The target was a PilZ domain-containing protein from Gammaproteobacteria.

Target sequence: MNDFSEKRSFYRMAVNGPVKFRVNGDSAVSTGSVLNLSSSGLLIASEQEVPVNSSMTVQITPTQAITPPLTAQVEVVRNEPDSSVGNRIACRIIKLLADDEAGPGFP

Starting minibinder sequence: SLEEEIKLLYKLLIEFADKNEKNEDKYIEVFKLFEKKEKESSPKETIPSVRFLLFVLGENYGTNDPEPLDNPAEILIDFLKQ

Co-folded model of the target and the binder:
Amino acid sequence: MNDFSEKRSFYRMAVNGPVKFRVNGDSAVSTGSVLNLSSSGLLIASEQEVPVNSSMTVQITPTQAITPPLTAQVEVVRNEPDSSVGNRIACRIIKLLADDEAGPGFP
Amino acid sequence: SLEEEIKLLYKLLIEFADKNEKNEDKYIEVFKLFEKKEKESSPKETIPSVRFLLFVLGENYGTNDPEPLDNPAEILIDFLKQ
Repeated sequence: MNDFSEKRSFYRMAVNGPVKFRVNGDSAVSTGSVLNLSSSGLLIASEQEVPVNSSMTVQITPTQAITPPLTAQVEVVRNEPDSSVGNRIACRIIKLLADDEAGPGFP
Repeated sequence: SLEEEIKLLYKLLIEFADKNEKNEDKYIEVFKLFEKKEKESSPKETIPSVRFLLFVLGENYGTNDPEPLDNPAEILIDFLKQ
């Protein structure tokens, strides 16, 4: 069996930028920071606990003002409490969005 | 505009290829994969891809040659092959 699919998203980059997110169907916008990013995954640190299997819209602000923000629909695959950062929220990227696709008032 | 973002993308890809001799071929591969995807896509479909590539390159702008596991080009190649 080829392990190629298990190596997808293996490469990750550290990102230390702010993120805003909203669970689909909710009105509240939560904040946090991005810990790392891959081609299909996103790790978020936030005091907000988010249940596994939640769908949400996230927008990551670049730390350098030369590129636009990254907006995505994601699915939470794991939420682990962490005493230093609140929660570590592992997300699978479902779909990348243009800025105007994030929904009303978002950011 | 999309045109301006694509121009920035090409500028960054050239800069990364020029500054990262170890990974020059990988940045050339990113360029080729993006061109193929763009030709097969509408502008609406292209915008999110350009945004992902720009975000990754922008966050690594000015860094030294990255290790293979942290190489921005590998993240972009994985993304474009999805």

Nothing was measured experimentally; all structures and effects on binding were predicted by a model.

The first trial swapped binder Arg51 to His and Glu59 to Ile in helix 3. Arg51 had touched target Pro68 and formed a salt bridge with Asp99, while Glu59 had met target Met13 and Pro62 and hydrogen-bonded to Thr63. Introducing both swaps sharply lowered predicted affinity. No reliable binding mode emerged, possibly because both polar anchors were compromised. The starting design remained the parent sequence, the best so far and the basis for further swaps.

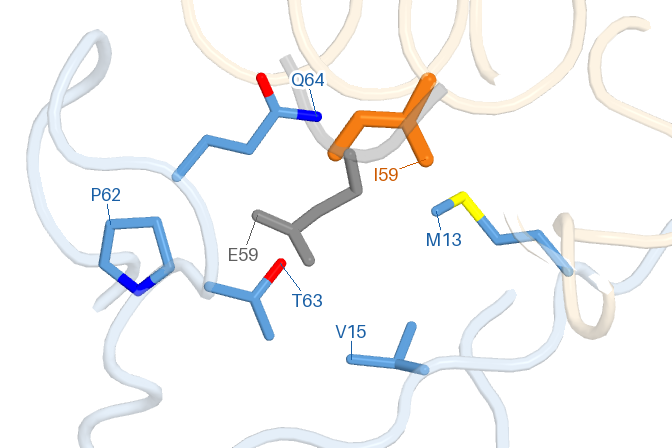
Glu59 to Ile overlaid on the parent pose near target Met13, Pro62 and Thr63, with the old side chain gray, the new one orange and target residues blue. The close-ups each come from a single predicted structure, whose polar contacts are dashed; the discussion ignores those that don't recur across predictions.

Trial 2 changed binder Leu54, which lay against target Thr67 and Pro68, to Val, and Gln82, which hydrogen-bonded to the target Ser39 backbone, to Ile. With these swaps, the modelled hold on the target loosened. Val54 reached only Thr67, and Ile82 touched Ser39 without the bond, so lost reach or lost polarity could have been responsible.

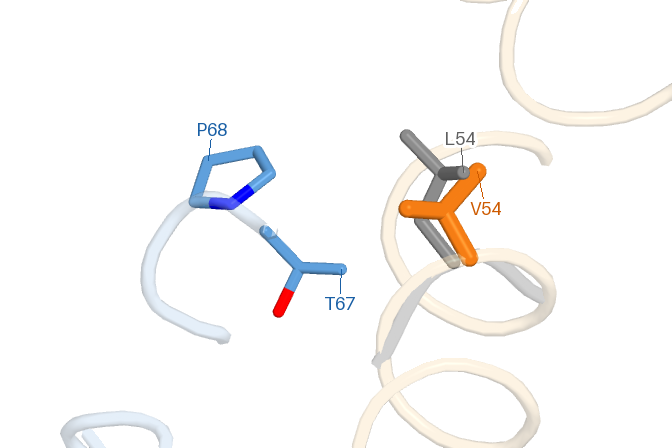
Leu54 to Val beside target Thr67 and Pro68.

Trial 3 combined binder Leu54 to Met with Ile75 to Leu in helix 4, where isoleucine had contacted target Tyr11, Arg12, Met13 and Ser38. Assuming both swaps, the complex was expected to be less stable. Met54 kept its partners, but Leu75 lost Tyr11, and binder Phe52 and Phe55 lost target Ser39 and Val15, respectively. This suggested that shape mattered as well as hydrophobicity.

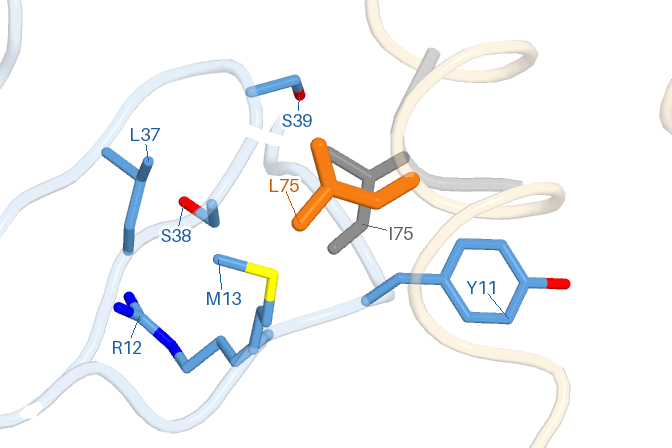
Ile75 to Leu among target Tyr11, Arg12, Met13 and Ser38.

Trial 4 swapped binder Leu54 to Asn, beside target Pro68, and Glu59 to Lys, beside target Thr63. The computed effect was much weaker binding. The binder could not be placed with confidence, plausibly because asparagine removed nonpolar surface and lysine could not accept hydrogen bonds as glutamate could.

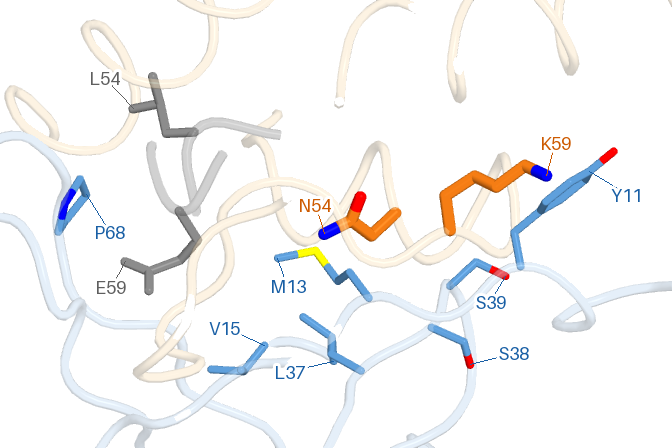
Glu59 to Lys and Leu54 to Asn overlaid on the parent pose, with target Met13, Val15 and Pro68.

Trial 5 changed binder Arg51, the partner of target Asp99, to Phe, and loop residue Tyr61, which rested on target Ile66, to Ala. Once these swaps were made, the predicted interaction was severely undermined. No dependable arrangement was found; phenylalanine could not supply the salt bridge, and alanine probably covered little of Ile66.

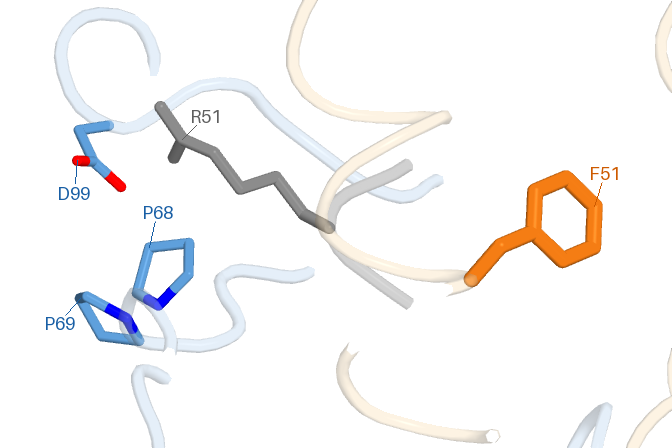
Arg51 to Phe overlaid on the parent pose near target Pro68 and Asp99.

Trial 6 swapped binder Lys44, which grazed target Glu101, to Arg, and Ile75, seated against target Tyr11 through Met13, to Gln. Introducing the pair lowered predicted affinity. Arg44 formed salt bridges with target Asp100 and Glu101, and Gln75 hydrogen-bonded to the target Leu37 backbone. These gains apparently did not repay the loss of isoleucine's packing.

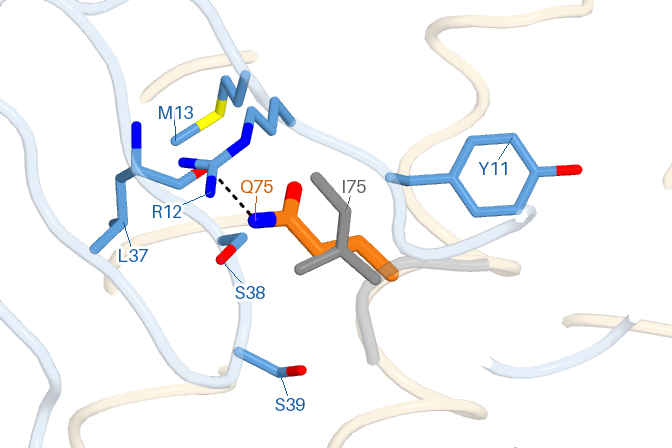
Ile75 to Gln near target Tyr11, Met13 and Leu37.

Trial 7 changed binder Leu8, in helix 1 at the fringe of target Ile66 and Thr67, to Tyr, and Phe52, which contacted target Leu37, Ser39, Leu70 and Leu96, to His. With both swaps, the modelled hold loosened greatly. The binder's position became uncertain, perhaps because polar histidine suited the leucine-rich patch poorly.

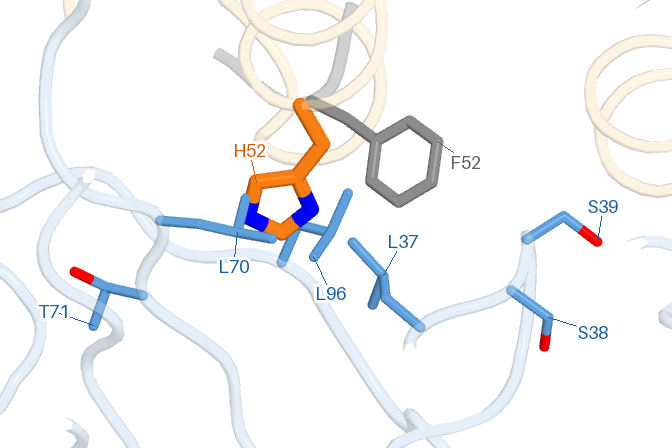
Phe52 to His overlaid on the parent pose among target Leu37, Leu70 and Leu96.

Trial 8 swapped binder Arg51 to Ser, opposite target Pro68 and Asp99, and Glu74, which leaned on target Tyr11, to Asp. Given these swaps, the complex was predicted to be far less stable. No convincing binding mode remained. Both side chains were shorter, and the missing positive charge was again a plausible cause.

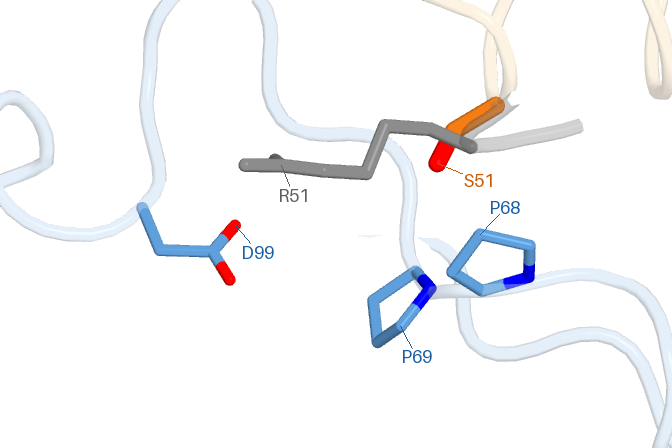
Arg51 to Ser near target Pro68, Pro69 and Asp99.

Trial 9 changed binder Pro48, which touched target Leu96, to Leu, and Asn60, which skimmed target Met13, to Ile. The expected effect was neither stronger nor weaker binding, and the parent sequence was retained. Leu48 extended to target Leu97 and Ala98, and Ile60 settled against Met13. The contacts did not explain why this brought no benefit.

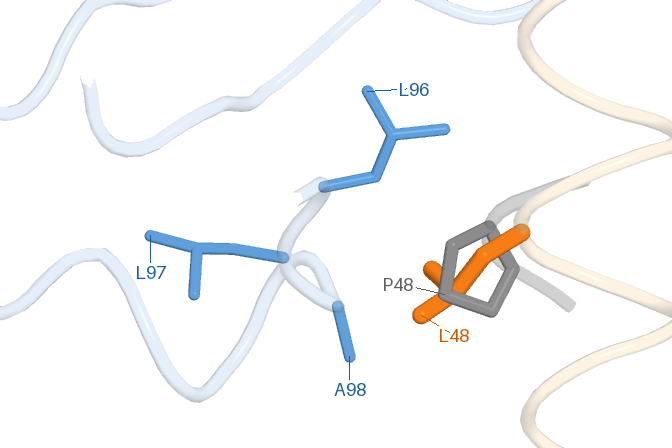
Pro48 to Leu beside target Leu96, Leu97 and Ala98.

Trial 10 swapped binder Tyr61 to Ile, against target Ile66, and Glu74 to Met, against target Tyr11. Once both were made, the predicted interaction was strengthened, and this variant became the parent sequence. Each position kept its partner, and binder Phe55 gained target Met13. Methionine may have suited the aromatic ring better than charged glutamate, although neither swap was tested alone.

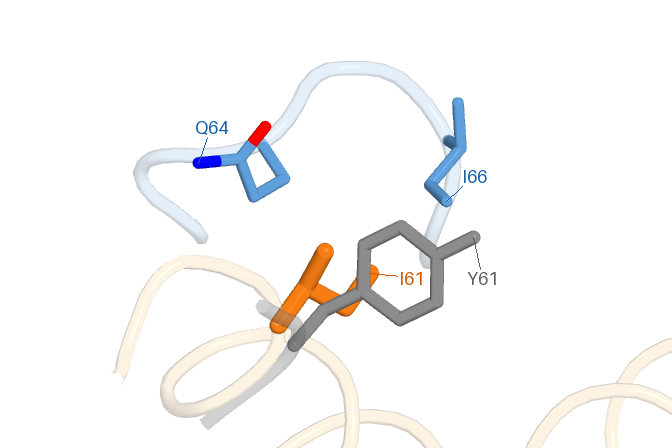
Tyr61 to Ile beside target Gln64 and Ile66.

Trial 11 changed binder Leu8, in marginal contact with target Ile66, to Gln, and Asp70, then touching target Met13, to Glu. Introducing these swaps left predicted affinity about the same, and neither was kept. Gln8 and binder Asn71 hydrogen-bonded to the backbones of target Ile66 and Arg12, respectively. Glu70 and binder Phe55 lost Met13, which may have offset those gains.

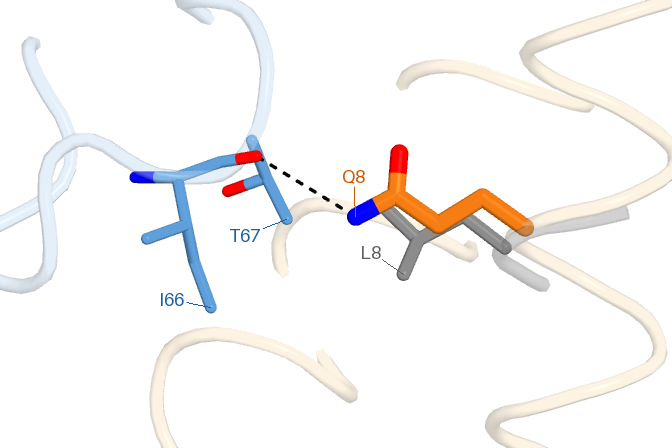
Leu8 to Gln beside target Ile66 and Thr67.

Trial 12 swapped binder Phe55 to Met and Val56 to Ala. Both had touched target Met13, and Phe55 had also contacted target Val15, Leu37, Ile60, Pro62 and Leu70. With these swaps, the computed hold loosened markedly. Ala56 retained Met13, whereas Met55 gained target Pro69 but lost Met13, Val15 and Leu37. The slimmer chain probably failed to fill this hydrophobic pocket.

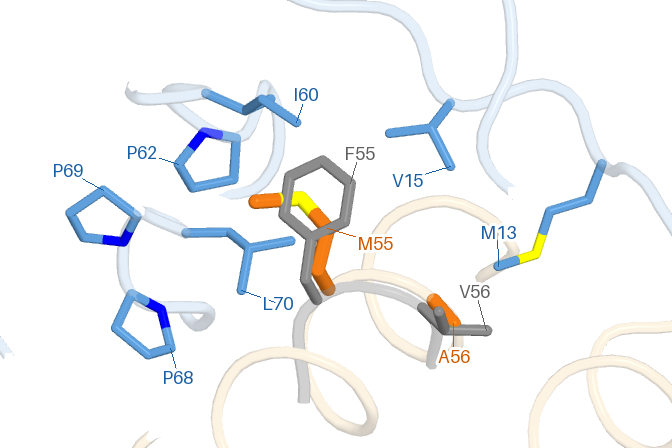
Phe55 to Met and Val56 to Ala among target Met13, Val15, Ile60, Pro62 and Leu70.

Trial 13 changed binder Leu8 to Glu, at the edge of target Ile66, and Asp70 to Met, against target Met13. Assuming both swaps, the complex was expected to be much less stable. No trustworthy contacts were available to explain this, although a charge at position 8 might have disturbed the binder's own helix packing.

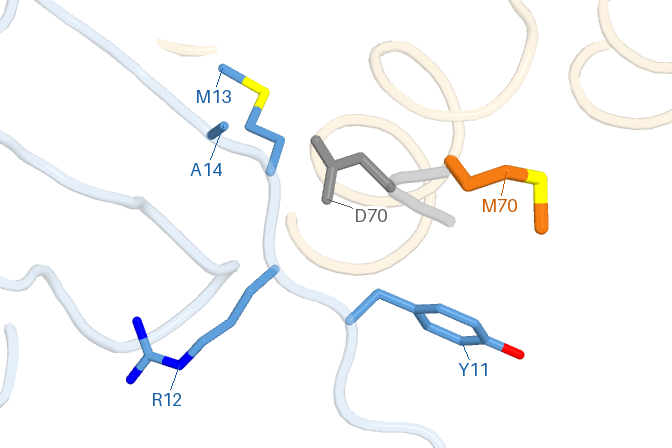
Asp70 to Met overlaid on the parent pose near target Tyr11, Arg12 and Met13.

Trial 14 swapped binder Arg51, paired with target Asp99, to Tyr, and Ile75, nestled by target Met13 and Ser38, to His. The predicted effect was far weaker binding. The binder had no well-defined placement, consistent with removing a salt bridge and an aliphatic contact together.

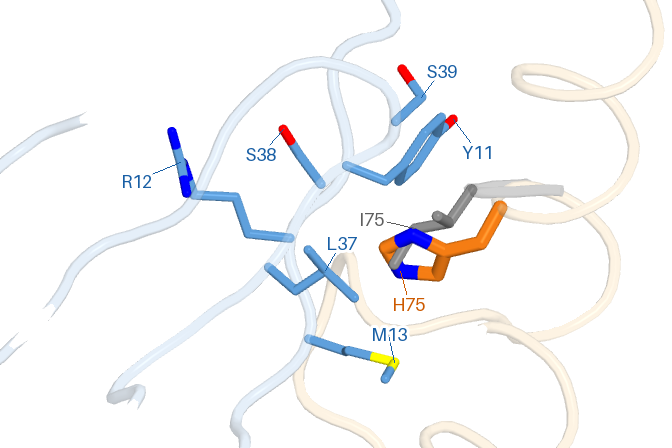
Ile75 to His overlaid on the parent pose near target Tyr11, Met13 and Ser38.

Trial 15 changed binder Ile47, which touched target Ala98, to Met, and Asp78, which brushed target Phe10, Tyr11 and Ser39, to Pro. Once these swaps were made, the modelled interaction was badly undermined. The complex could not be reliably modelled, possibly because proline, lacking a backbone amide hydrogen, disrupted helix 4.

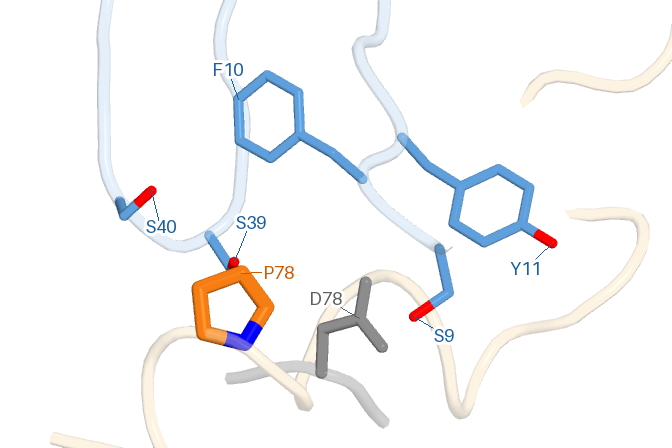
Asp78 to Pro overlaid on the parent pose near target Phe10, Tyr11 and Ser39.

Trial 16 swapped binder Arg51 to His, opposite target Asp99, and Phe52 to Leu, in the target's leucine-rich patch. Introducing them lowered predicted affinity. His51 kept target Pro68 but lost the salt bridge, while Leu52 kept target Leu70 and Leu96 but lost Leu37 and Ser39. Reduced charge and reduced bulk may both have contributed.

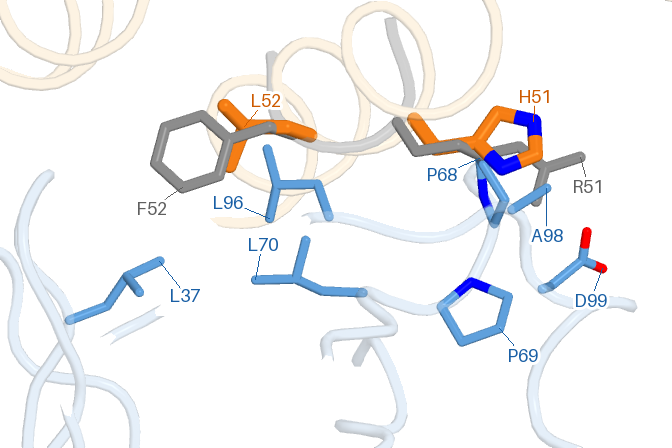
Phe52 to Leu and Arg51 to His near target Leu37, Pro68, Leu70, Leu96 and Asp99.

Trial 17 changed binder Pro48, then against target Leu96 and Leu97, to Lys, and Pro72, which had no consistent target partner, to Ala. With both swaps, the predicted hold tightened, and the variant became the parent sequence. Lys48 lay along target Leu96 through Ala98, hydrogen-bonded to the Leu96 backbone and formed a salt bridge with Glu101. Leucine had made similar packing contacts in trial 9 without benefit, suggesting that the polar bonds helped, though Ala72 may also have steadied helix 4.

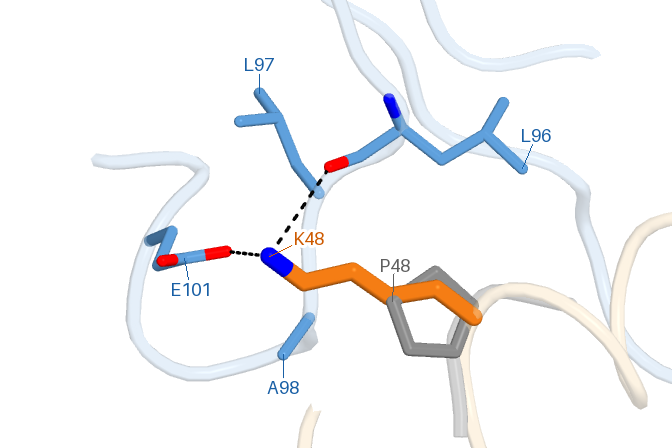
Pro48 to Lys beside target Leu96, Leu97, Ala98 and Glu101.

Trial 18 swapped binder Leu8 to Tyr, on the margin of target Ile66, and Ile75 to Val, against target Tyr11 through Met13. Given this pair, the complex was predicted to be less stable. Tyr8 remained peripheral, and Val75 no longer reached Met13. Binder Leu12 and Phe16 gained Ile66, but apparently did not compensate for the shorter side chain and contacts lost along helix 3.

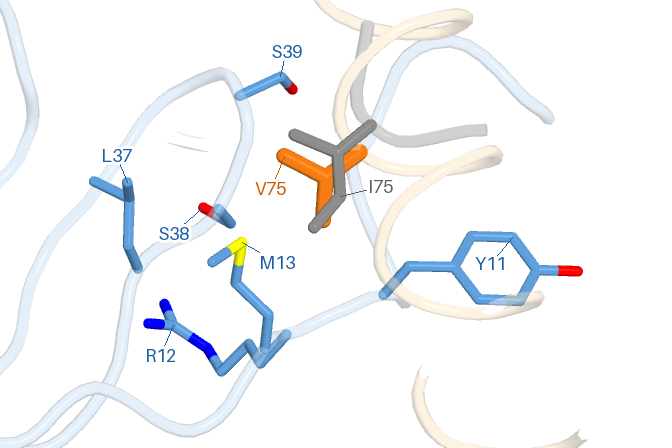
Ile75 to Val among target Tyr11, Arg12, Met13 and Ser38.

The best design came from trial 17 and carried Pro48 to Lys, Tyr61 to Ile, Pro72 to Ala and Glu74 to Met. It was predicted to bind far better than the starting design.

Final sequence: SLEEEIKLLYKLLIEFADKNEKNEDKYIEVFKLFEKKEKESSPKETIKSVRFLLFVLGENIGTNDPEPLDNAAMILIDFLKQ

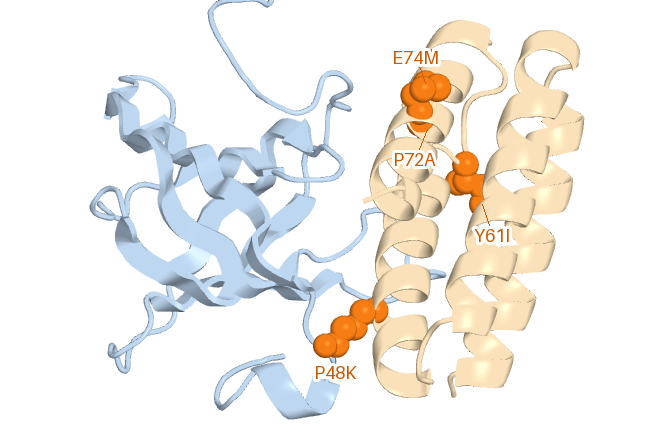
The whole final complex, with the target pale blue, the binder pale orange and side chains that differ from the start as orange spheres.

The predictions favored a hydrophobic center on binder helices 3 and 4: aromatic Phe52 and Phe55 against the target surface around Leu37 and Leu70, Leu54 against target Thr67 and Pro68, and Ile75 against target Tyr11 through Met13. Around it, they favored binder Arg51 and Lys48 facing the acidic target residues Asp99 and Glu101, Glu59 hydrogen-bonding to target Thr63, and nonpolar side chains at binder positions 61 and 74. They disfavored variants that removed the charge at 51, shrank either phenylalanine, replaced Leu54, Glu59 or Ile75, or put proline at 78. Because swaps were always paired, each single-position preference remained an inference.